Researcher: The target is adenylate kinase from Sulfurisphaera tokodaii: MKIGIVTGIPGVGKTTVLSKVKEILEEKKINNKIVNYGDYMLMTAMKLGYVNNRDEMRKLPVEKQKQLQIEAARGIANEAKEGGDGLLFIDTHAVIRTPSGYLPGLPKYVIEEINPRVIFLLEADPKVILDRQKRDTSRSRSDYSDERIISETINFARYAAMASAVLVGATVKIVINVEGDPAVAANEIINSML

The starting design is a nanobody: QVQLQESGGGLVQPGGSLRLSCAASGFTDSLTFMNWVRQAPGEGREWVSSIFLPFGVTYYADSVKGRFTIARDNVKNTLYLLMDSLKSDDTAVYYCARSLNLSVDDEDGFFSWGQGTQVTVSS

Here is the predicted structure of the unmutated complex.
């Protein structure tokens, strides 16, 4: 299968766009797989008996967390290899904002195992993203009450995606999520892979 | 086209058991979750249980842990929910749903839904 990575900061509407991608590909009868990288890691760790939940996975030693990242990347690459002709999309992050700074989501030891054709950066207006984050009651709180931090995170996601792409010769493509019309972004993602 | 159809609901007394079924058709190989989600009268939808299709790893809401069991029959392409020690609080319409991620608290993460089957726990 051809592998595309789909990234986007929280509040960009990535889940809605990817659900639309799945719907369109099923309608067109195009062989496809869509996987969340963090969920695949968690399910792998639970299957192996290492953890019972995501909080336990986060507390694992750094060496074990890196091992799980590599195992997840290899597992997904194998799903693509065994899947025949079609499209595999990986839902993940190019960058993770932490109290210690920005952490790359696609380091060398992950991106080399995946070997994607395209890294998609799903983006939206920072004002729209901020409004969605403020309405998201599943967050305990937000220190990001201003568009500047969102714009900075978007820029670091672009930098991180390009750095990862250089390692494997992938294309980086910015895709705009049109408010109220996720099919626009979904079709652009699909057409870039066909 | 993926289609999901629930069955096995009914009226049962407290402490009783039921087995729900979800017949799935039009499935392609997929790295998705199958889920049970319920909606009590006048309430929002509540996630109940998930199974990750590639690995068979299971996950449960605290309210049903130890009482409910999710299982899949790969030959029949059927998802089950075995409900034991039923309580009046378990009265709801039960839906089978697909998700791209583990959507424990996010109703928007579900992209395919069945029609639902009614479970009523009453003395």
């Amino acid at each position: 299968m051809k592998i595309g990575i789909v990234t986007g900061i929280p509040g960009v509407g990535k889940t809605t766009v990817l659900s639309k991608v799945k719907e369109i590909l099923e309608e067109k009868k195009i062989n496809n797989k869509i996987v969340n990288y963090g969920d695949y890691m968690l399910m792998t760790a639970m299957k192996l008996g290492y953890v019972n939940n995501r909080d336990e996975m986060r507390k694992l030693p750094v060496e074990k967390q890196k091992q799980l990242q590599i195992e997840a990347a290899r597992g997904i690459a194998n799903e693509a290899k065994e899947g025949g002709d079609g499209l595999l999309f990986i839902d993940t992050h190019a960058v993770i904002r932490t109290p210690s700074g920005y952490l790359p989501g696609l380091p060398k030891y992950v991106i080399e195992e995946i070997n994607p054709r395209v890294i998609f950066l799903l983006e939206a207006d920072p004002k729209v993203i901020l409004d969605r984050q403020k309405r998201d009651t599943s967050r305990s709180r937000s220190d990001y009450s201003d568009e500047r931090i969102i714009s900075e995170t978007i820029n670091f996601a672009r930098y991180a995606a390009m750095a990862s792409a250089v390692l494997v010769g992938a294309t980086v493509k910015i895709v705009i999520n049109v408010e109220g019309d996720p099919a626009v972004a979904a079709n652009e993602i699909i057409n870039s892979m066909l | 086209q993926v289609q999901l159809q629930e069955s096995g609901g009914g009226l049962v007394q407290p402490g009783g058991s039921l087995r729900l079924s979800c017949a799935a058709s039009g499935f392609t190989d997929s790295l998705t979750f199958m889920n049970w989600v319920r909606q009590a009268p006048g309430e929002g939808r509540e996630w109940v249980s998930s199974i990750f299709l590639p690995f068979g790893v299971t996950y449960y809401a605290d309210s049903v842990k130890g009482r409910f069991t999710i299982a899949r029959d790969n030959v029949k392409n059927t998802l089950y929910l075995l409900m034991d020690s039923l309580k009046s609080d378990d009265t709801a319409v039960y839906y089978c749903a697909r998700s791209l991620n583990l959507s424990v608290d996010d109703e928007d993460g579900f992209f395919s839904w069945g029609q639902g089957t009614q479970v009523t726990v009453s003395s």

How does it sit on the target?

Modeller: Every structure and binding outcome here comes from prediction, not measurement. Numbering is sequential along each chain, with no antibody scheme.

The binder's CDR2 residues F52, F55, V57 and Y59 cover a largely hydrophobic helical patch formed by target Y40, M43, T44, M46 and K47. In CDR1, F33 meets target D39 and M43, while L31 lies against target K33, V35 and E79. In CDR3, L100 rests on target L18, K22 and I34, N101 meets target N36, and the L102 backbone hydrogen-bonds to target D39. Binder F111 leans on target K22, and binder R98 forms a salt bridge with target E26, close to the like charge of K22.

Researcher: What happens with the binder replacements S30→W/Y59→W/L100→M?

Modeller: Predicted binding is weaker, so the start remains the working design, the one each step builds on. W30 finds no stable partner. The larger W59 keeps target M46 and adds N52 and N53, while the flexible M100 trades target K22 for S19. Contacts also appear elsewhere, so they do not readily explain the setback.

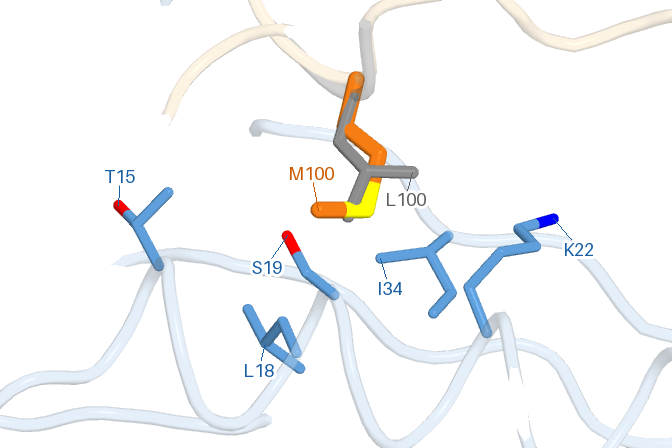
Binder L100→M with target T15, L18, S19, K22 and I34, showing the old side chain in gray, the new one in orange and target residues in blue. In every panel, a dashed line is a polar contact in that particular model; some don't hold up in repeat predictions, and the text doesn't count them.

Researcher: And S30→Y/L31→Y/R98→H?

Modeller: That comes out far behind in the prediction and is dropped. The binder cannot be placed reliably, so there are no new contacts to read. Histidine is shorter than arginine and mostly neutral, so it probably gives up the salt bridge to target E26, but the bulky tyrosines could also contribute.

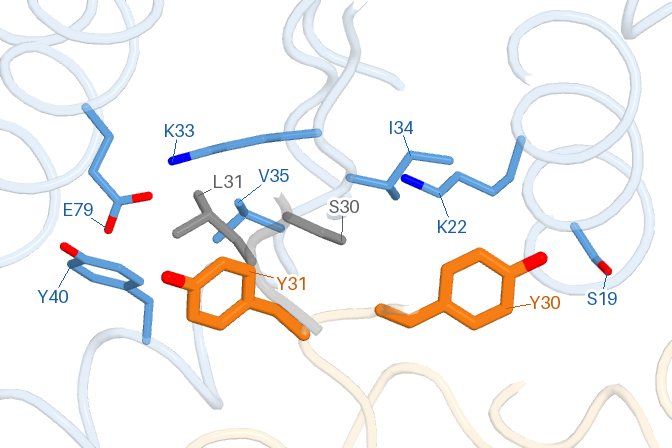
Binder L31→Y and S30→Y with target S19, K22, K33, I34, V35, Y40 and E79.

Researcher: How does F55→M/R98→H/L102→H fare?

Modeller: Predicted binding is much weaker, and the working design stands. No trustworthy binding position emerges. The step removes the ring lying on target Y40 and M43, alters the residue whose backbone bonds to target D39, and again removes the arginine facing target E26. R98→H is a suspect in both large losses, though neither isolates it.

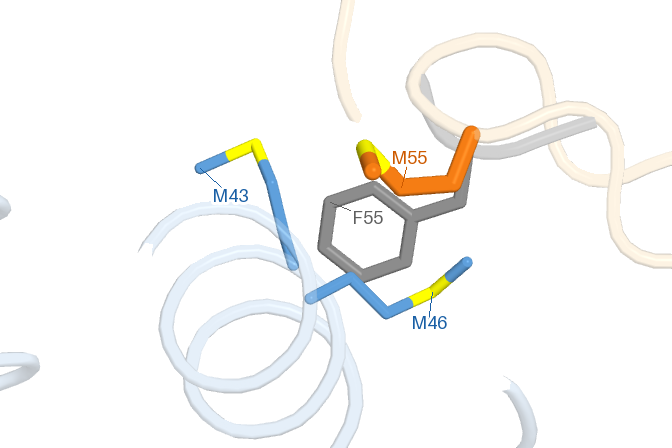
Binder F55→M with target M43 and M46, the old binder overlaid on the new pose.

Researcher: What about F55→W/D108→G/G109→A?

Modeller: It comes out slightly ahead in the prediction and becomes the working design. W55 covers target Y40, M43, T44 and K47 as phenylalanine does, and its broader ring may fill that surface better. Binder positions 108 and 109 still only graze target T15, and now S19 too. Binder Y59 also gains target N53, and F111 gains target S19, so no single replacement can take the credit.

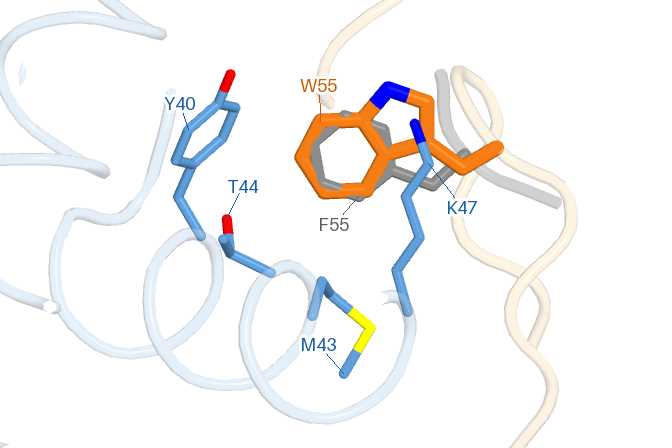
Binder F55→W with target Y40, M43, T44 and K47.

Researcher: What does D29→I/W55→Y/N101→R do?

Modeller: The prediction is about level, so it is not adopted. Binder position 29 has no lasting contact before or after. Y55 hydrogen-bonds to target Y40, E79 and K47 but no longer covers M43 and T44. R101 keeps target N36 and forms a salt bridge with D39, while approaching the target's positive R54. Gains and costs plausibly cancel.

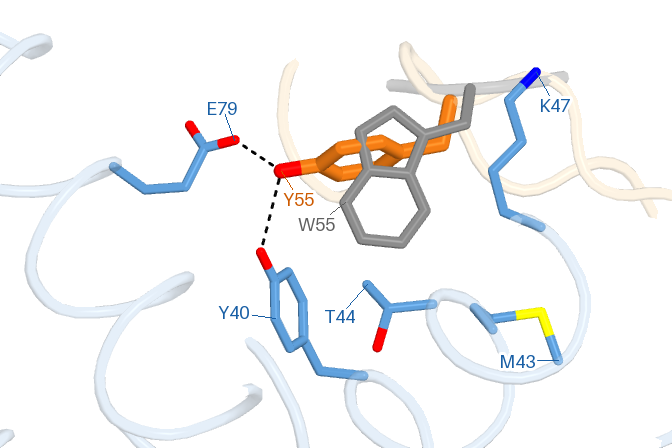
Binder W55→Y with target Y40, M43, T44, K47 and E79.

Researcher: And S30→T/D105→E/F111→V?

Modeller: Predicted binding is essentially unchanged, as is the working design. T30, like serine, has no regular partner. The longer E105 reaches target S138 with a hydrogen bond, and V111 touches target S19 and K22 just as phenylalanine does. In this combination, a ring at 111 appears dispensable.

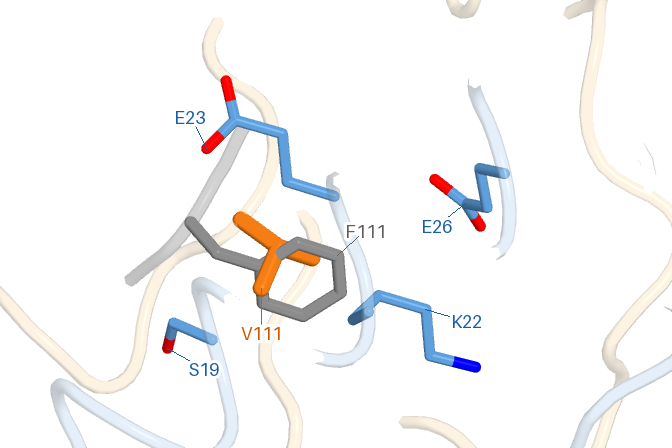
Binder F111→V with target S19, K22, E23 and E26.

Researcher: What about G108→E alone?

Modeller: It ties, roughly, in the prediction, and G108 stays. Where glycine skims target T15 and S19, glutamate hydrogen-bonds to target T16 and forms a salt bridge with R132. Such polar pairs may only repay the cost of shedding water and fixing a flexible side chain.

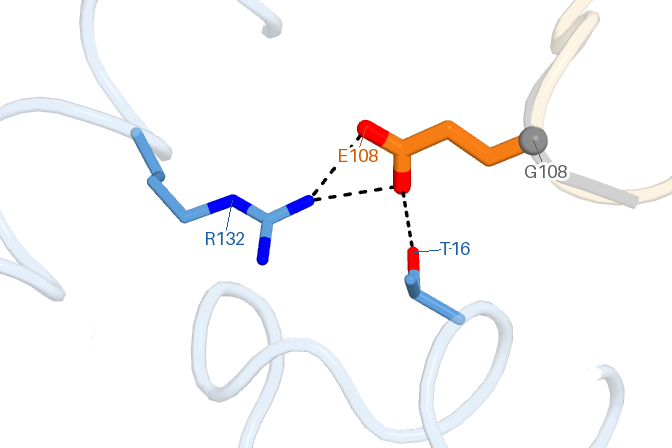
Binder G108→E with target T16 and R132.

Researcher: How does T58→L/Y59→N/D105→Q compare?

Modeller: There is no real change in predicted binding, and nothing is carried forward. Binder position 58 remains at the fringe of target M46, and the small N59 loses tyrosine's close contact with target M46 and N53. Meanwhile Q105 meets target S138, and binder D106 and G108 hydrogen-bond to target T15 and S19, respectively. The CDR3 gains may offset the CDR2 loss.

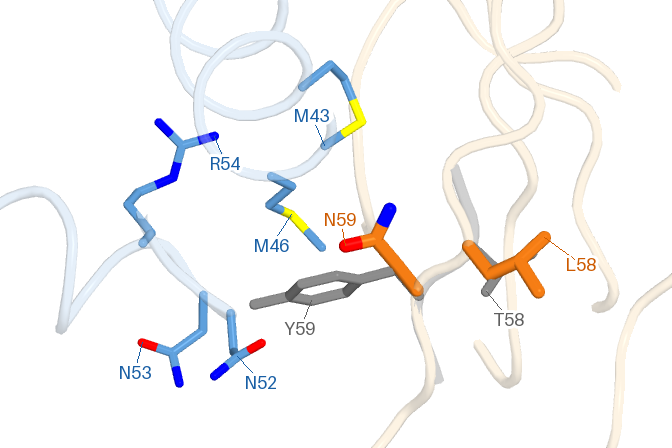
Binder Y59→N and T58→L with target M43, M46, N52, N53 and R54.

Researcher: And L31→Y/W55→Y/G108→P?

Modeller: It comes out neither ahead nor behind in the prediction, so the working design holds. Y31 keeps leucine's partners, adds target I34 and hydrogen-bonds to target E79. Y55 swaps broad helix coverage for hydrogen bonds to target Y40 and E79, and P108 stays peripheral. The binder shifts: its F33 and V57 leave target M43 and its F52 leaves target Y40, while its D105 forms a salt bridge with target R54. This looks like an even exchange of hydrophobic contact for polar contact.

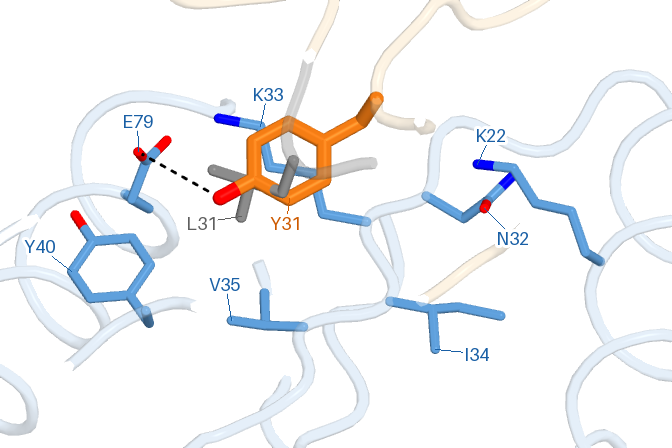
Binder L31→Y with target K22, N32, K33, I34, V35, Y40 and E79.

Researcher: What happens with T32→Q/P54→R/D105→E?

Modeller: Predicted binding is slightly stronger, making this the working design. Binder P54 has no consistent partner, whereas arginine there forms a salt bridge with target E79, despite the target's positive K33 nearby. Q32 only brushes target K22 and E26, as E105 does target S138. Binder D29 now meets target K33 and hydrogen-bonds to the backbone of I34, and binder L31 adds target Y40. The salt bridge is a plausible contributor, but it is not isolated.

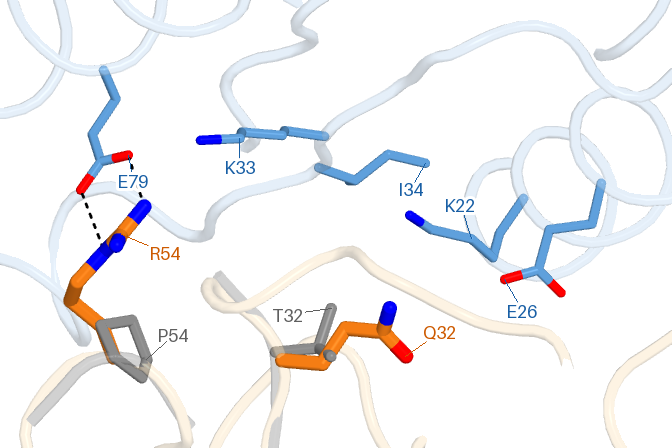
Binder P54→R and T32→Q with target K22, E26, K33, I34 and E79.

Researcher: What about S30→T/V104→P/F111→V?

Modeller: It falls far behind in the prediction and is set aside. The binder has no dependable placement. Beforehand, S30 grazes target K33, V104 has no stable contact and F111 rests on target K22. Since S30→T and F111→V are tolerated together in an earlier step, suspicion falls on proline, which may restrict the CDR3 backbone to an unsuitable shape.

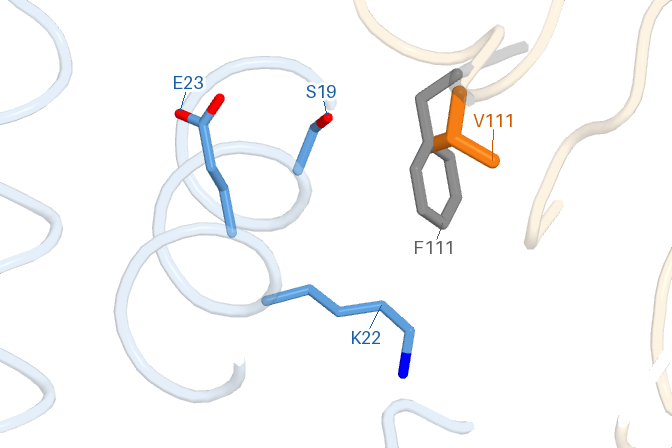
Binder F111→V with target S19, K22 and E23.

Researcher: And R54→P/N101→T/F111→D?

Modeller: This gives weaker predicted binding and is not kept. Proline removes the salt bridge to target E79, and D111 hardly reaches target K22 despite its opposite charge. Binder D29 also loses its hold on target K22, K33 and I34. T101 exchanges contact with target N36 for a hydrogen bond to D39, apparently too little compensation.

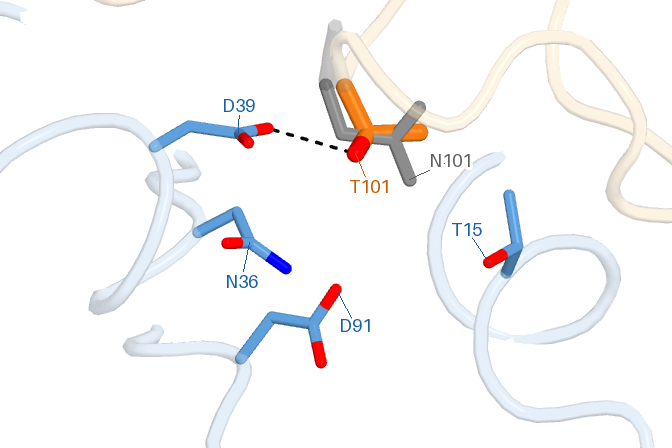
Binder N101→T with target T15, N36, D39 and D91.

Researcher: What does N101→T do by itself?

Modeller: Predicted binding stays about the same, and N101 is retained. Threonine, also small and polar, sits against target N36 as asparagine does. That suggests the previous loss comes from R54→P, F111→D or both.

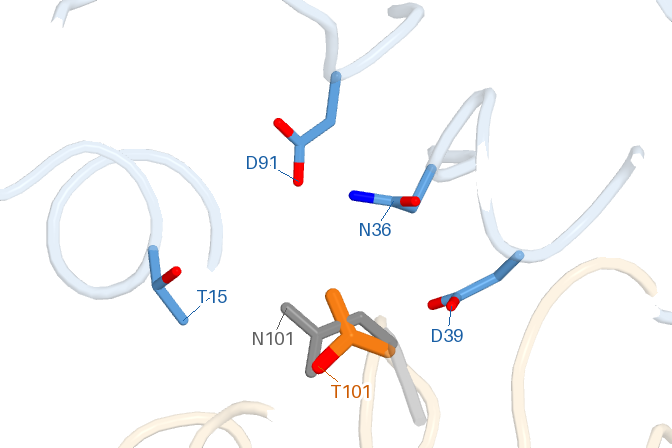
The single binder replacement N101→T with target T15, N36, D39 and D91.

Researcher: How does L31→H/W55→E/N101→H fare?

Modeller: The prediction puts it far behind, so the working design is unchanged. H31 keeps target V35 and hydrogen-bonds to E79 but loses K33 and Y40. E55 gives up tryptophan's coverage of the helix and merely grazes target K47, and binder F33 leaves target M43. H101 adds a hydrogen bond to target D39. Polar side chains probably cannot make up for so much lost hydrophobic contact.

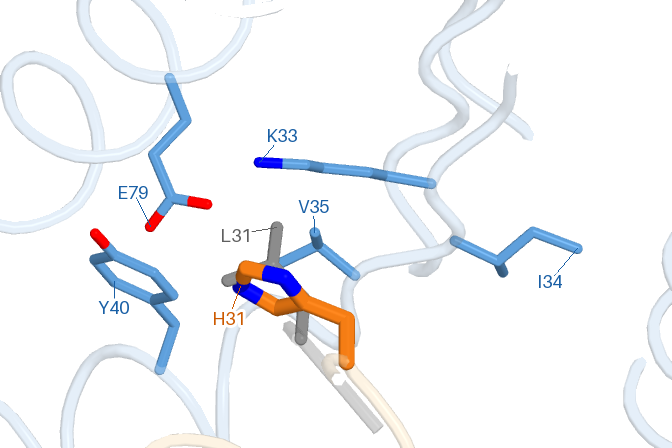
Binder L31→H with target K33, I34, V35, Y40 and E79.

Researcher: And F27→N/W55→I/F111→D?

Modeller: Predicted binding is far weaker, and the step is discarded. The placement is too uncertain to interpret. Binder F27 has only a glancing contact with target E26 to lose, but the other replacements remove the broad ring from the target helix and put a charge at 111. Either could matter, as could a change in CDR1 shape.

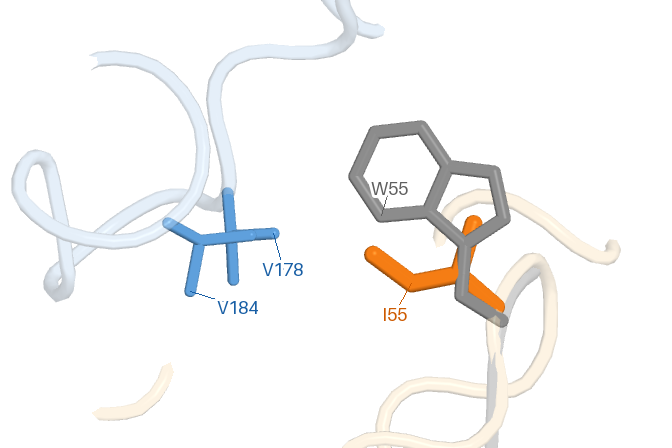
Binder W55→I with target V178 and V184, the old binder overlaid on the new pose.

Researcher: What about F111→H alone?

Modeller: It comes out far behind in the prediction, so F111 stays. Phenylalanine lies against target K22, whereas with histidine the binder has no credible position. This loss belongs to one replacement. A polar ring may be a poor match for the hydrocarbon part of the lysine side chain.

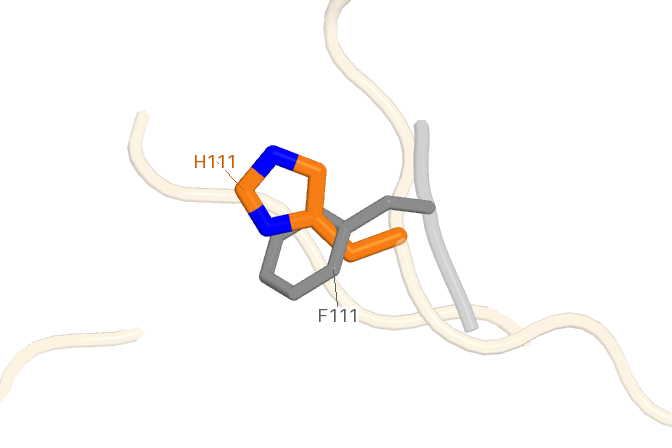
Binder F111→H, the old binder overlaid on the new pose, with no target residue near enough to draw.

Researcher: What about F111→V alone?

Modeller: Predicted binding is stronger, and this becomes the working design. V111 sits against target S19 in place of K22. Binder L100 also gains target S19, the G108 backbone hydrogen-bonds to that serine, and L102 settles against target D39. A smaller nonpolar side chain may let CDR3 seat more closely. The same replacement appears earlier in a level step and a large loss, so its benefit seems to depend on the surrounding sequence.

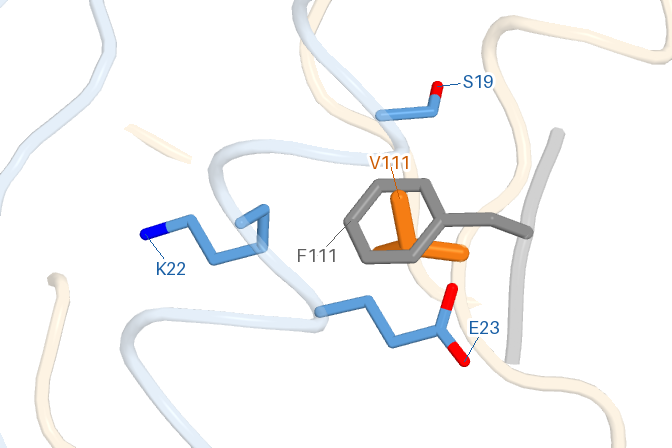
The single binder replacement F111→V with target S19, K22 and E23.

Researcher: Which design is best overall?

Modeller: The current working design: QVQLQESGGGLVQPGGSLRLSCAASGFTDSLQFMNWVRQAPGEGREWVSSIFLRWGVTYYADSVKGRFTIARDNVKNTLYLLMDSLKSDDTAVYYCARSLNLSVEDEGAFVSWGQGTQVTVSS

It carries T32→Q/P54→R/F55→W/D105→E/D108→G/G109→A/F111→V. Its predicted binding is far stronger than the start's, and its interface is modelled with confidence.

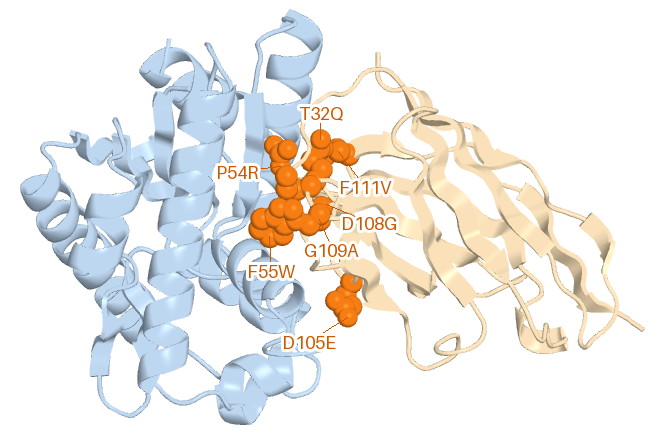
The whole final complex, with the target in pale blue, the binder in pale orange and side chains that differ from the start as orange spheres.

Researcher: What does this target want from a binder?

Modeller: The predictions favor hydrophobic cover over the target helix from Y40 to K47, supplied by binder F33, F52, V57, Y59 and an aromatic residue at 55, tryptophan in the best design. They also favor leucine at binder 31 against target V35 and Y40, with tyrosine tolerated. Around target L18, S19 and K22, they favor nonpolar side chains, with binder L100 and a compact valine at 111.

Polar contacts frame these patches in the favored design. Binder R98 pairs with target E26, binder R54 with target E79, and binder D29 with target K22, while the CDR3 backbone bonds to target D39 and S19. Binder positions 101, 105 and 108 accept some variety, but extra polar contacts there bring no clear predicted gain.

The clearest thing to avoid is histidine at binder 111. With less certainty, because they come in combinations, the predictions also disfavor aspartate at 111, nonaromatic residues at 55, histidine at 98 and proline at 104.